A phenylalanine in a loop rich in glycine and proline is the landmark of this site on an ester cyclase from Nonomuraea. The outcomes and structures described here come from computational prediction, and none has been confirmed by experiment.

Target sequence: MKDVVMRLYDEVLNQGKLEVADEIIASTLSTAPNDPPGPERVKQISTHIRSALPDMHFDIQDMIAEDNKVATRWILSGTHTGTFFGVPPTNQPVEIRACVIFELKDNQITNLWPVLDTSTLRPT

Starting binder, a 90-residue minibinder: SRKARIKQLKEILSEGFGSMYDAYIESMQEEIDEMSPEEERELEKEYQEILREAKDDPELYRQAREFEKKYGKRTLLYKLKMGLEVLDKQ

Predicted starting complex, target first:
Amino acid sequence: MKDVVMRLYDEVLNQGKLEVADEIIASTLSTAPNDPPGPERVKQISTHIRSALPDMHFDIQDMIAEDNKVATRWILSGTHTGTFFGVPPTNQPVEIRACVIFELKDNQITNLWPVLDTSTLRPT
Amino acid sequence: SRKARIKQLKEILSEGFGSMYDAYIESMQEEIDEMSPEEERELEKEYQEILREAKDDPELYRQAREFEKKYGKRTLLYKLKMGLEVLDKQ
């Protein structure tokens, strides 16, 4: 289970290997009504983050697995050169910290529940 | 500029609304709640002026209503504040 979640961050997100999403994301994963099926939604997210933060990097701080769930704590870093969460580019470094719980079935991610700290996207 | 303000509102309203965006909004809830009545009133004026200047864009009005329905007016105004402050520094 941890290896699947690590592939999401290392391969799909950090390296932009979008085809890996077809292997590790369940087709039933939905984050909102009218979103594309799970793997395609994840590819869109990876592409969007990279368009806003071309030097994006997810740095996993902790990863804990129990039962059918994996909990992660991570820091996303990058340079804010495109619109991100509706914020115009500032050309400054950004960091977003998060905890995300993933649910897995049959070695695929079926759900996720994030909590974010986006304070570095706010003007000072 | 007026064009930049309209573009900023469009960018705020065009973001996808999923669990990651929900978590993003929740991360700012204290700041949203702490807006003063005076600040909220001034942002409301800016918001209404932007909507008037974009009067030929009915999709923008529809998106604004959907955003307000899901997250509330105060959240929309706080997002506008953030975006305008970045624009003012450029």

Each variant is compared with the parent sequence, the best design up to that point. Mutations are always in the binder.

## Variant 1

Val86, in helix 5, rests against target Pro88, Thr90 and Pro123. Change: Val86 to Ile. Predicted effect on the binder's hold on the target: much tighter.

Ile86 meets the same residues, and its extra carbon probably fills the space between the proline rings better. Binder Tyr24 loses a hydrogen bond to the backbone of target Phe85, but Ile86 still enters the parent sequence.

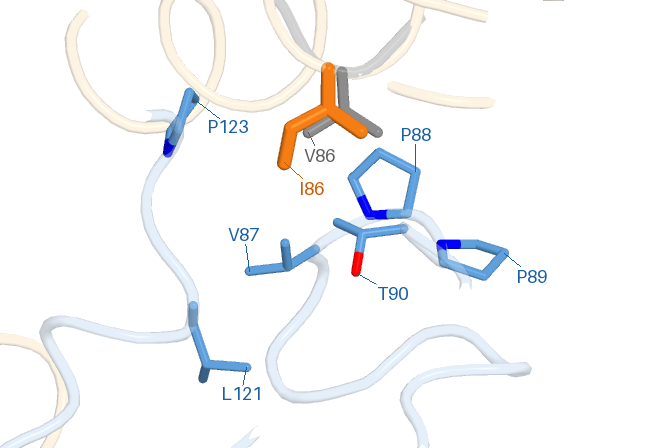
Val86 to Ile near target Pro88, Thr90 and Pro123, with the old side chain gray, the new one orange and target residues blue. In every panel, a dashed line is a polar contact in that particular model; the text counts only contacts that most of the models share.

## Variant 2

Gly18 to Val alters a loop residue that grazes target Thr31, Ala32 and Arg41. Met82 to Leu and Glu85 to Ile alter helix 5, where both touch target Pro123 and Met82 also meets Arg122. Where these mutations are made, predicted affinity falls steeply.

No reliable complex emerges, and the variant is dropped. Branched side chains may crowd these positions, but no single mutation can be blamed.

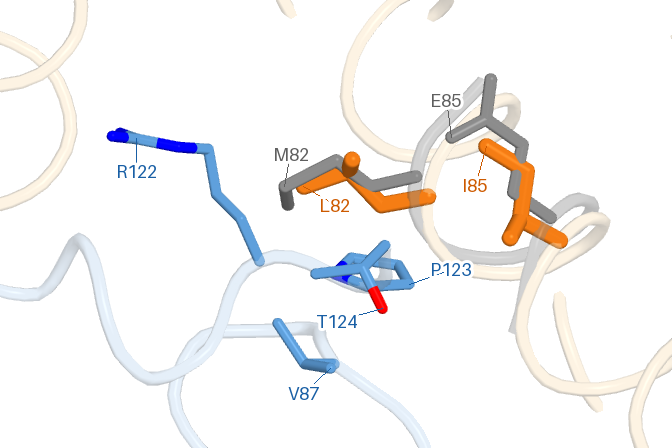
Met82 to Leu and Glu85 to Ile near target Arg122 and Pro123.

## Variant 3

Glu11 to Pro removes a hydrogen bond from helix 1 to target Thr83, and Lys89 to Asp reverses a charge at the fringe of target Pro123 and Thr124. Bearing these substitutions, the binder is predicted to bind far less strongly.

Its placement is uncertain, and neither is kept. Proline lacks a backbone amide hydrogen and may disrupt helix 1, although Asp89 could also contribute.

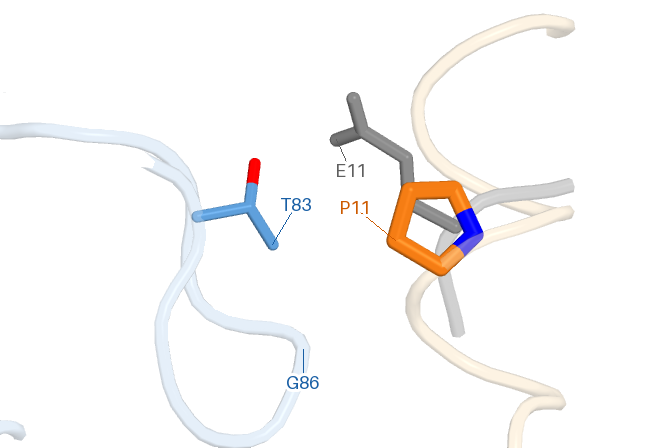
Glu11 to Pro near target Thr83 and Gly86.

## Variant 4

Glu31 to Met replaces helix 2's salt-bridge partner for target Arg122. Gln90 to Gly removes a terminal side chain that hydrogen-bonds to the backbone of target Pro89. What the pair does to predicted binding is weaken it greatly.

With no dependable bound structure, the parent sequence stands. Losing the charge opposite Arg122 is a plausible cause, though not separable from the Gln90 mutation.

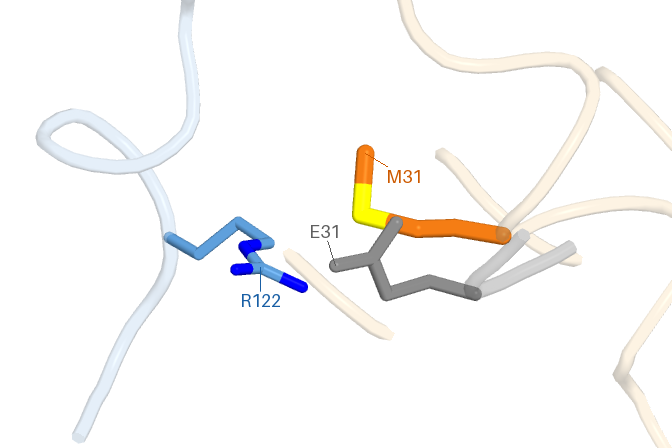
Glu31 to Met beside target Arg122.

## Variant 5

Met20 and Ala23, in helix 2, lie on target strand residues Pro114 and Leu116, while Lys89 skims target Pro123 and Thr124. Changes: Met20 to Leu, Ala23 to Phe and Lys89 to Val. Predicted effect on the binder's hold: much looser.

The complex is poorly defined and the variant is discarded. One possibility is that phenylalanine cannot fit where alanine lets the helix approach the strand.

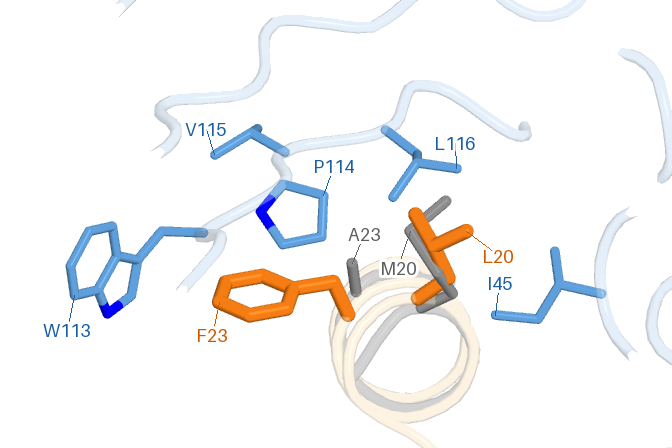
Met20 to Leu and Ala23 to Phe near target Pro114 and Leu116.

## Variant 6

Gln8 to Ala trims a helix 1 residue that touches target Pro88 and hydrogen-bonds to the Gly86 backbone. Gly16 to Arg alters a loop position without a steady partner, and Glu85 to Pro replaces a contact with target Pro123. With these mutations, computed affinity drops sharply.

No binding mode is convincing, and none is retained. Proline could distort helix 5, or the new arginine could repel target Arg41.

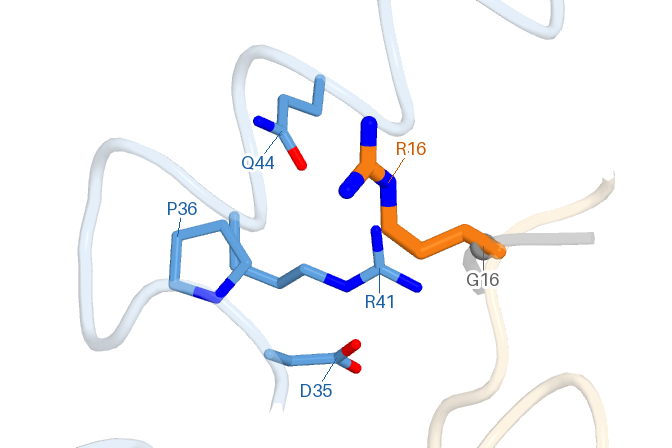
Gly16 to Arg, laid onto the earlier design's pose, near target Asp35, Arg41 and Gln44.

## Variant 7

Glu11 to His changes the hydrogen-bond partner of target Thr83, and Lys89 to Arg keeps the charge beside target Pro123 and Thr124. So substituted, the binder is expected to bind much less strongly.

It cannot be placed reliably and is set aside. The lysine mutation is conservative, which casts some suspicion on the histidine ring, but the cause is unresolved.

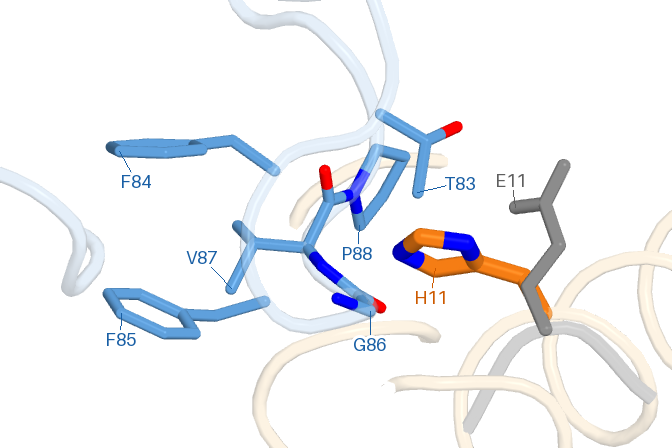
Glu11 to His, laid onto the earlier design's pose, near target Thr83 through Pro88.

## Variant 8

Glu85 to Lys reverses the charge of a helix 5 residue lying against target Pro123. What this does to modelled binding is weaken it substantially.

Lys85 keeps that contact and hydrogen-bonds to the backbone of target Thr124. Binder Glu15 and Tyr24 also gain hydrogen bonds, to target His48 and the Phe85 backbone respectively. These contacts do not explain the loss, although positive charge near target Arg122 may be unfavorable. Glu85 stays.

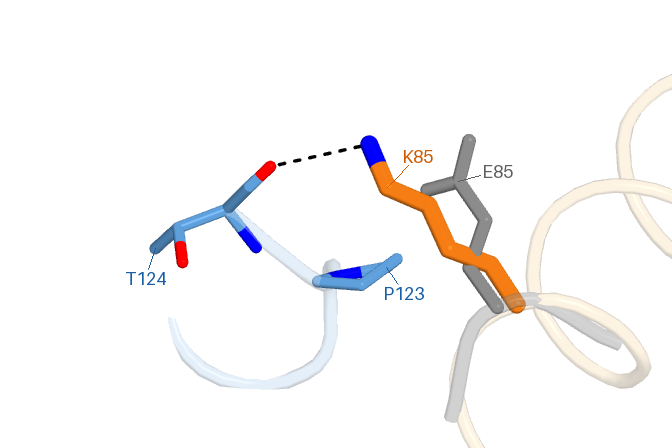
Glu85 to Lys beside target Pro123 and Thr124.

## Variant 9

Ser27, in helix 2, hydrogen-bonds to target Thr118, while Lys70, in helix 4, has no stable partner. Changes: Ser27 to Asp and Lys70 to Arg. Predicted effect on the binder's hold: tighter.

Asp27 hydrogen-bonds to the side chain and backbone of target Thr118, touches Leu116 and Asp117, and forms a salt bridge with Arg122. This network plausibly outweighs the like charge of Asp117. Arg70 only brushes target Thr31, Ala32 and Pro33, but its share is not isolated. Both join the parent sequence.

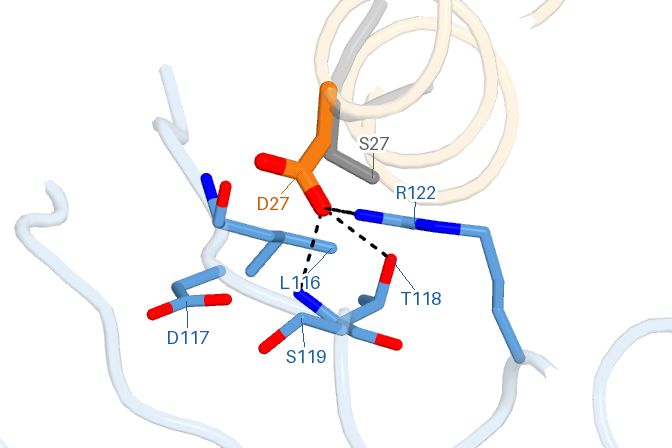
Ser27 to Asp near target Asp117, Thr118 and Arg122.

## Variant 10

Met28 to Leu alters a helix 2 contact with target Arg122, and Gly83 to Ala adds a methyl group where helix 5 scarcely reaches target Pro88. Where both are made, predicted affinity is essentially preserved.

Leu28 still meets Arg122 and Ala83 settles against Pro88. Binder Met20, Glu31 and Met82 gain contacts with target Phe85, Arg122 and Val87 respectively. The added packing apparently contributes little, and neither mutation is adopted.

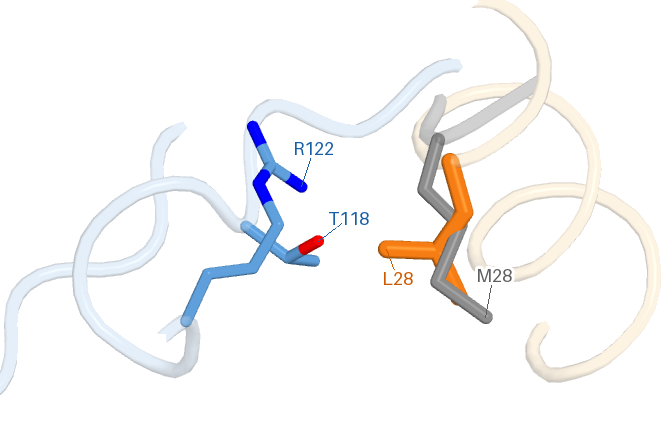
Met28 to Leu near target Thr118 and Arg122.

## Variant 11

Tyr24 to Phe takes the hydroxyl from a helix 2 ring lying on target Phe85 and Thr118. Asp27 to Ala removes the carboxylate engaging target Thr118 and Arg122. Bearing both, the binder is predicted to bind far more weakly.

No trustworthy complex results, and the pair is rejected. Loss of the Asp27 network is a likely reason, though the hydroxyl may matter too.

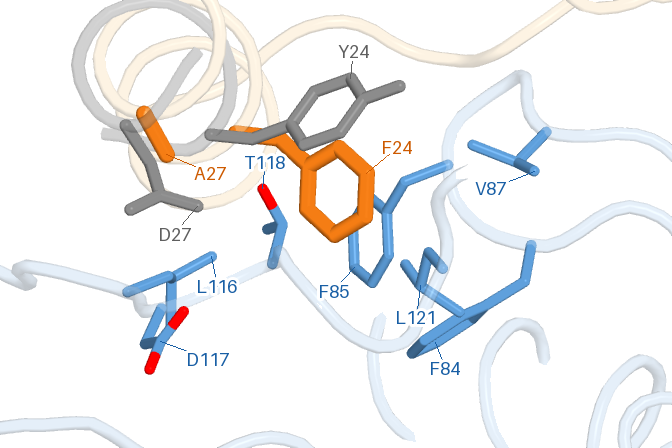
Tyr24 to Phe and Asp27 to Ala near target Phe85, Leu116 and Thr118.

## Variant 12

Glu15 to Asp shortens a loop residue that touches target Phe85 and hydrogen-bonds to the Gly86 backbone. Phe17 to Tyr alters a ring loosely adjoining target Thr31, Ala32, Asp35 and Arg41, and Met82 to Arg changes a contact with target Arg122 and Pro123. Together they weaken predicted binding severely.

The binder's position is unresolved, and the parent sequence remains. Repulsion between the new arginine and target Arg122 is one possible cause.

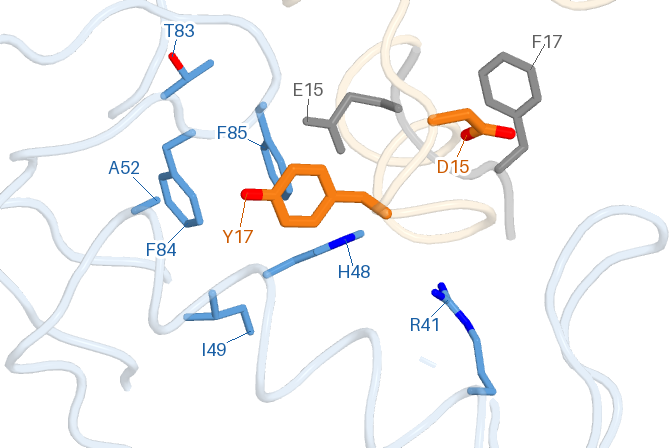
Glu15 to Asp and Phe17 to Tyr near target Arg41, His48 and Phe85.

## Variant 13

Glu11 touches and hydrogen-bonds to target Thr83. In helix 2, Ser19 lies on target Pro114, and Met20 on Pro114 and Leu116. Changes: Glu11 to Asp, Ser19 to Pro and Met20 to Trp. Predicted effect on the binder's hold: tighter.

Trp20 spreads across target Trp74, Phe85, Val100, Leu112, Pro114 and Leu116. Pro19, at the helix start where proline fits well, meets target Thr31, Leu112 and Pro114. Binder Phe17 now reaches target Ile45 and His48, and Ile12 reaches target Pro88.

Meanwhile, Asp11 only grazes target Thr83 and Gly86, binder Gln8 loses its contacts, and Glu15 leaves target Phe85. Greater hydrophobic burial probably outweighs these losses, though no mutation is tested alone. All three pass into the parent sequence.

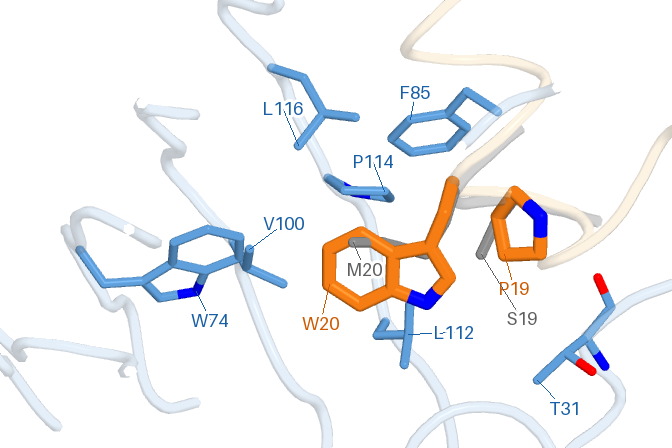
Met20 to Trp and Ser19 to Pro near target Trp74, Phe85, Val100, Leu112 and Pro114.

## Variant 14

Ile86 to Phe enlarges the side chain between target Pro88, Thr90 and Pro123. Gly18 to Tyr and Lys89 to Val alter marginal contacts, the first with target Thr31, Ala32 and Arg41, the second with Pro123. Where these are made, expected affinity plunges.

No credible arrangement is found, and none is kept. A space suited to isoleucine may be too tight for a ring, or the binder's loop may need its glycine.

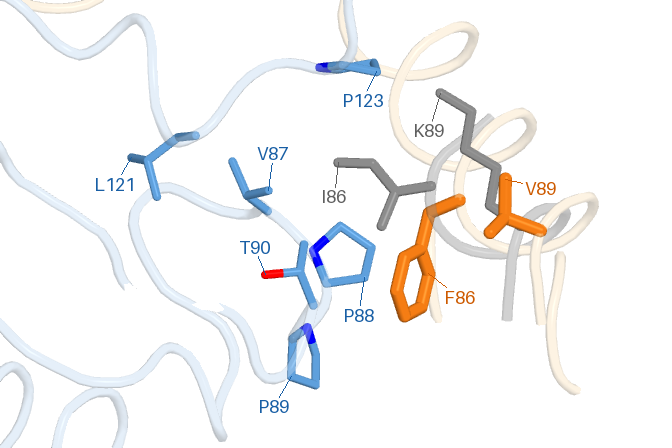
Ile86 to Phe and Lys89 to Val, laid onto the earlier design's pose, near target Pro88, Thr90 and Pro123.

## Variant 15

Gly16 to Pro stiffens the loop where it skims target Arg41. Met28 to Leu and Glu31 to Asp alter a packing contact and a salt bridge, both with target Arg122. Bearing these substitutions, the binder is predicted to bind with about unchanged strength.

Pro16 touches target His48, and its backbone hydrogen-bonds to Arg41. Leu28 and Asp31 preserve the Arg122 interactions, suggesting that a shorter acid can serve. The parent sequence is unchanged.

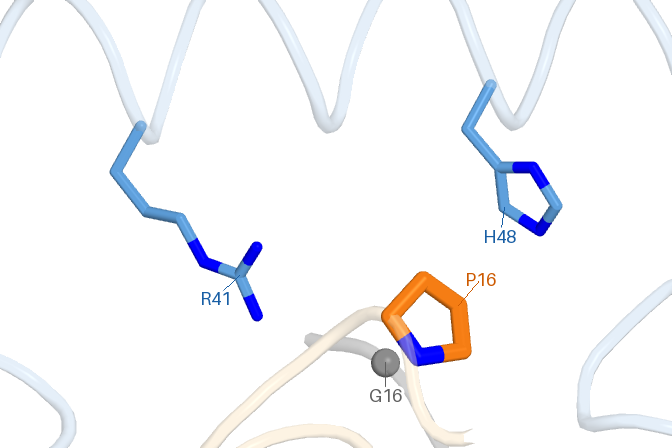
Gly16 to Pro near target Arg41 and His48.

## Variant 16

Gly16 to Pro is now made alone, again replacing slight contact with target Arg41. What it does to predicted binding is weaken it.

Here Pro16 merely brushes Arg41, and binder Trp20 loses contact with target Phe85. A stiffer loop may shift the tryptophan, a cost perhaps offset by the other mutations in variant 15. Gly16 stays.

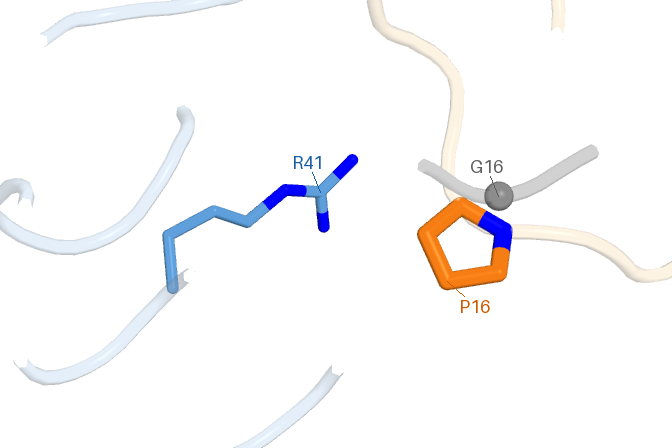
Gly16 to Pro beside target Arg41.

## The resulting design

The best design is variant 13, predicted to bind far more strongly than the starting binder, with a confidently modelled interface. It carries Glu11 to Asp, Ser19 to Pro, Met20 to Trp, Ser27 to Asp, Lys70 to Arg and Val86 to Ile.

Final sequence: SRKARIKQLKDILSEGFGPWYDAYIEDMQEEIDEMSPEEERELEKEYQEILREAKDDPELYRQAREFEKRYGKRTLLYKLKMGLEILDKQ

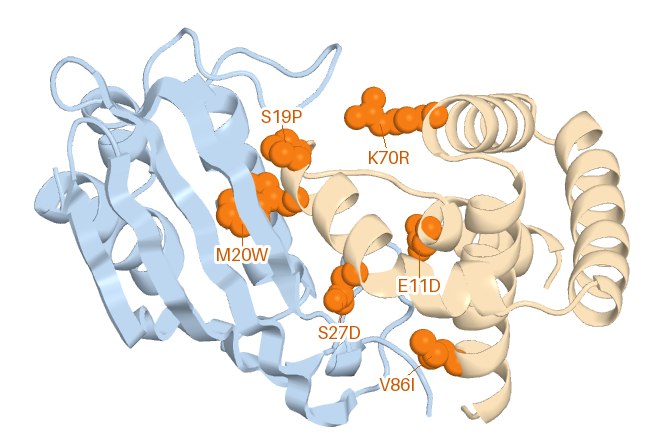
The whole final complex, with the target pale blue, the binder pale orange and side chains that differ from the start as orange spheres.

The predictions favor broad hydrophobic coverage of the target's strands by binder Trp20, flanked by Pro19 and a small Ala23. Binder Phe17, Tyr21 and Tyr24 join Trp20 in surrounding target Phe85 with aromatic rings, while Lys79 hydrogen-bonds to its backbone. Around target Arg122, the favored arrangement is acids at binder positions 27 and 31 and aliphatic side chains at 28 and 82. Between target Pro88 and Pro123, isoleucine at binder position 86 gives the clearest single predicted gain.

The predictions argue against lysine at binder position 85 and against proline at 16 on its own. More tentatively, since these mutations come only in combinations, they disfavor large rings at 23 and 86, replacing Gly18, proline within helix 1 or 5, and removing the acids that face target Arg122.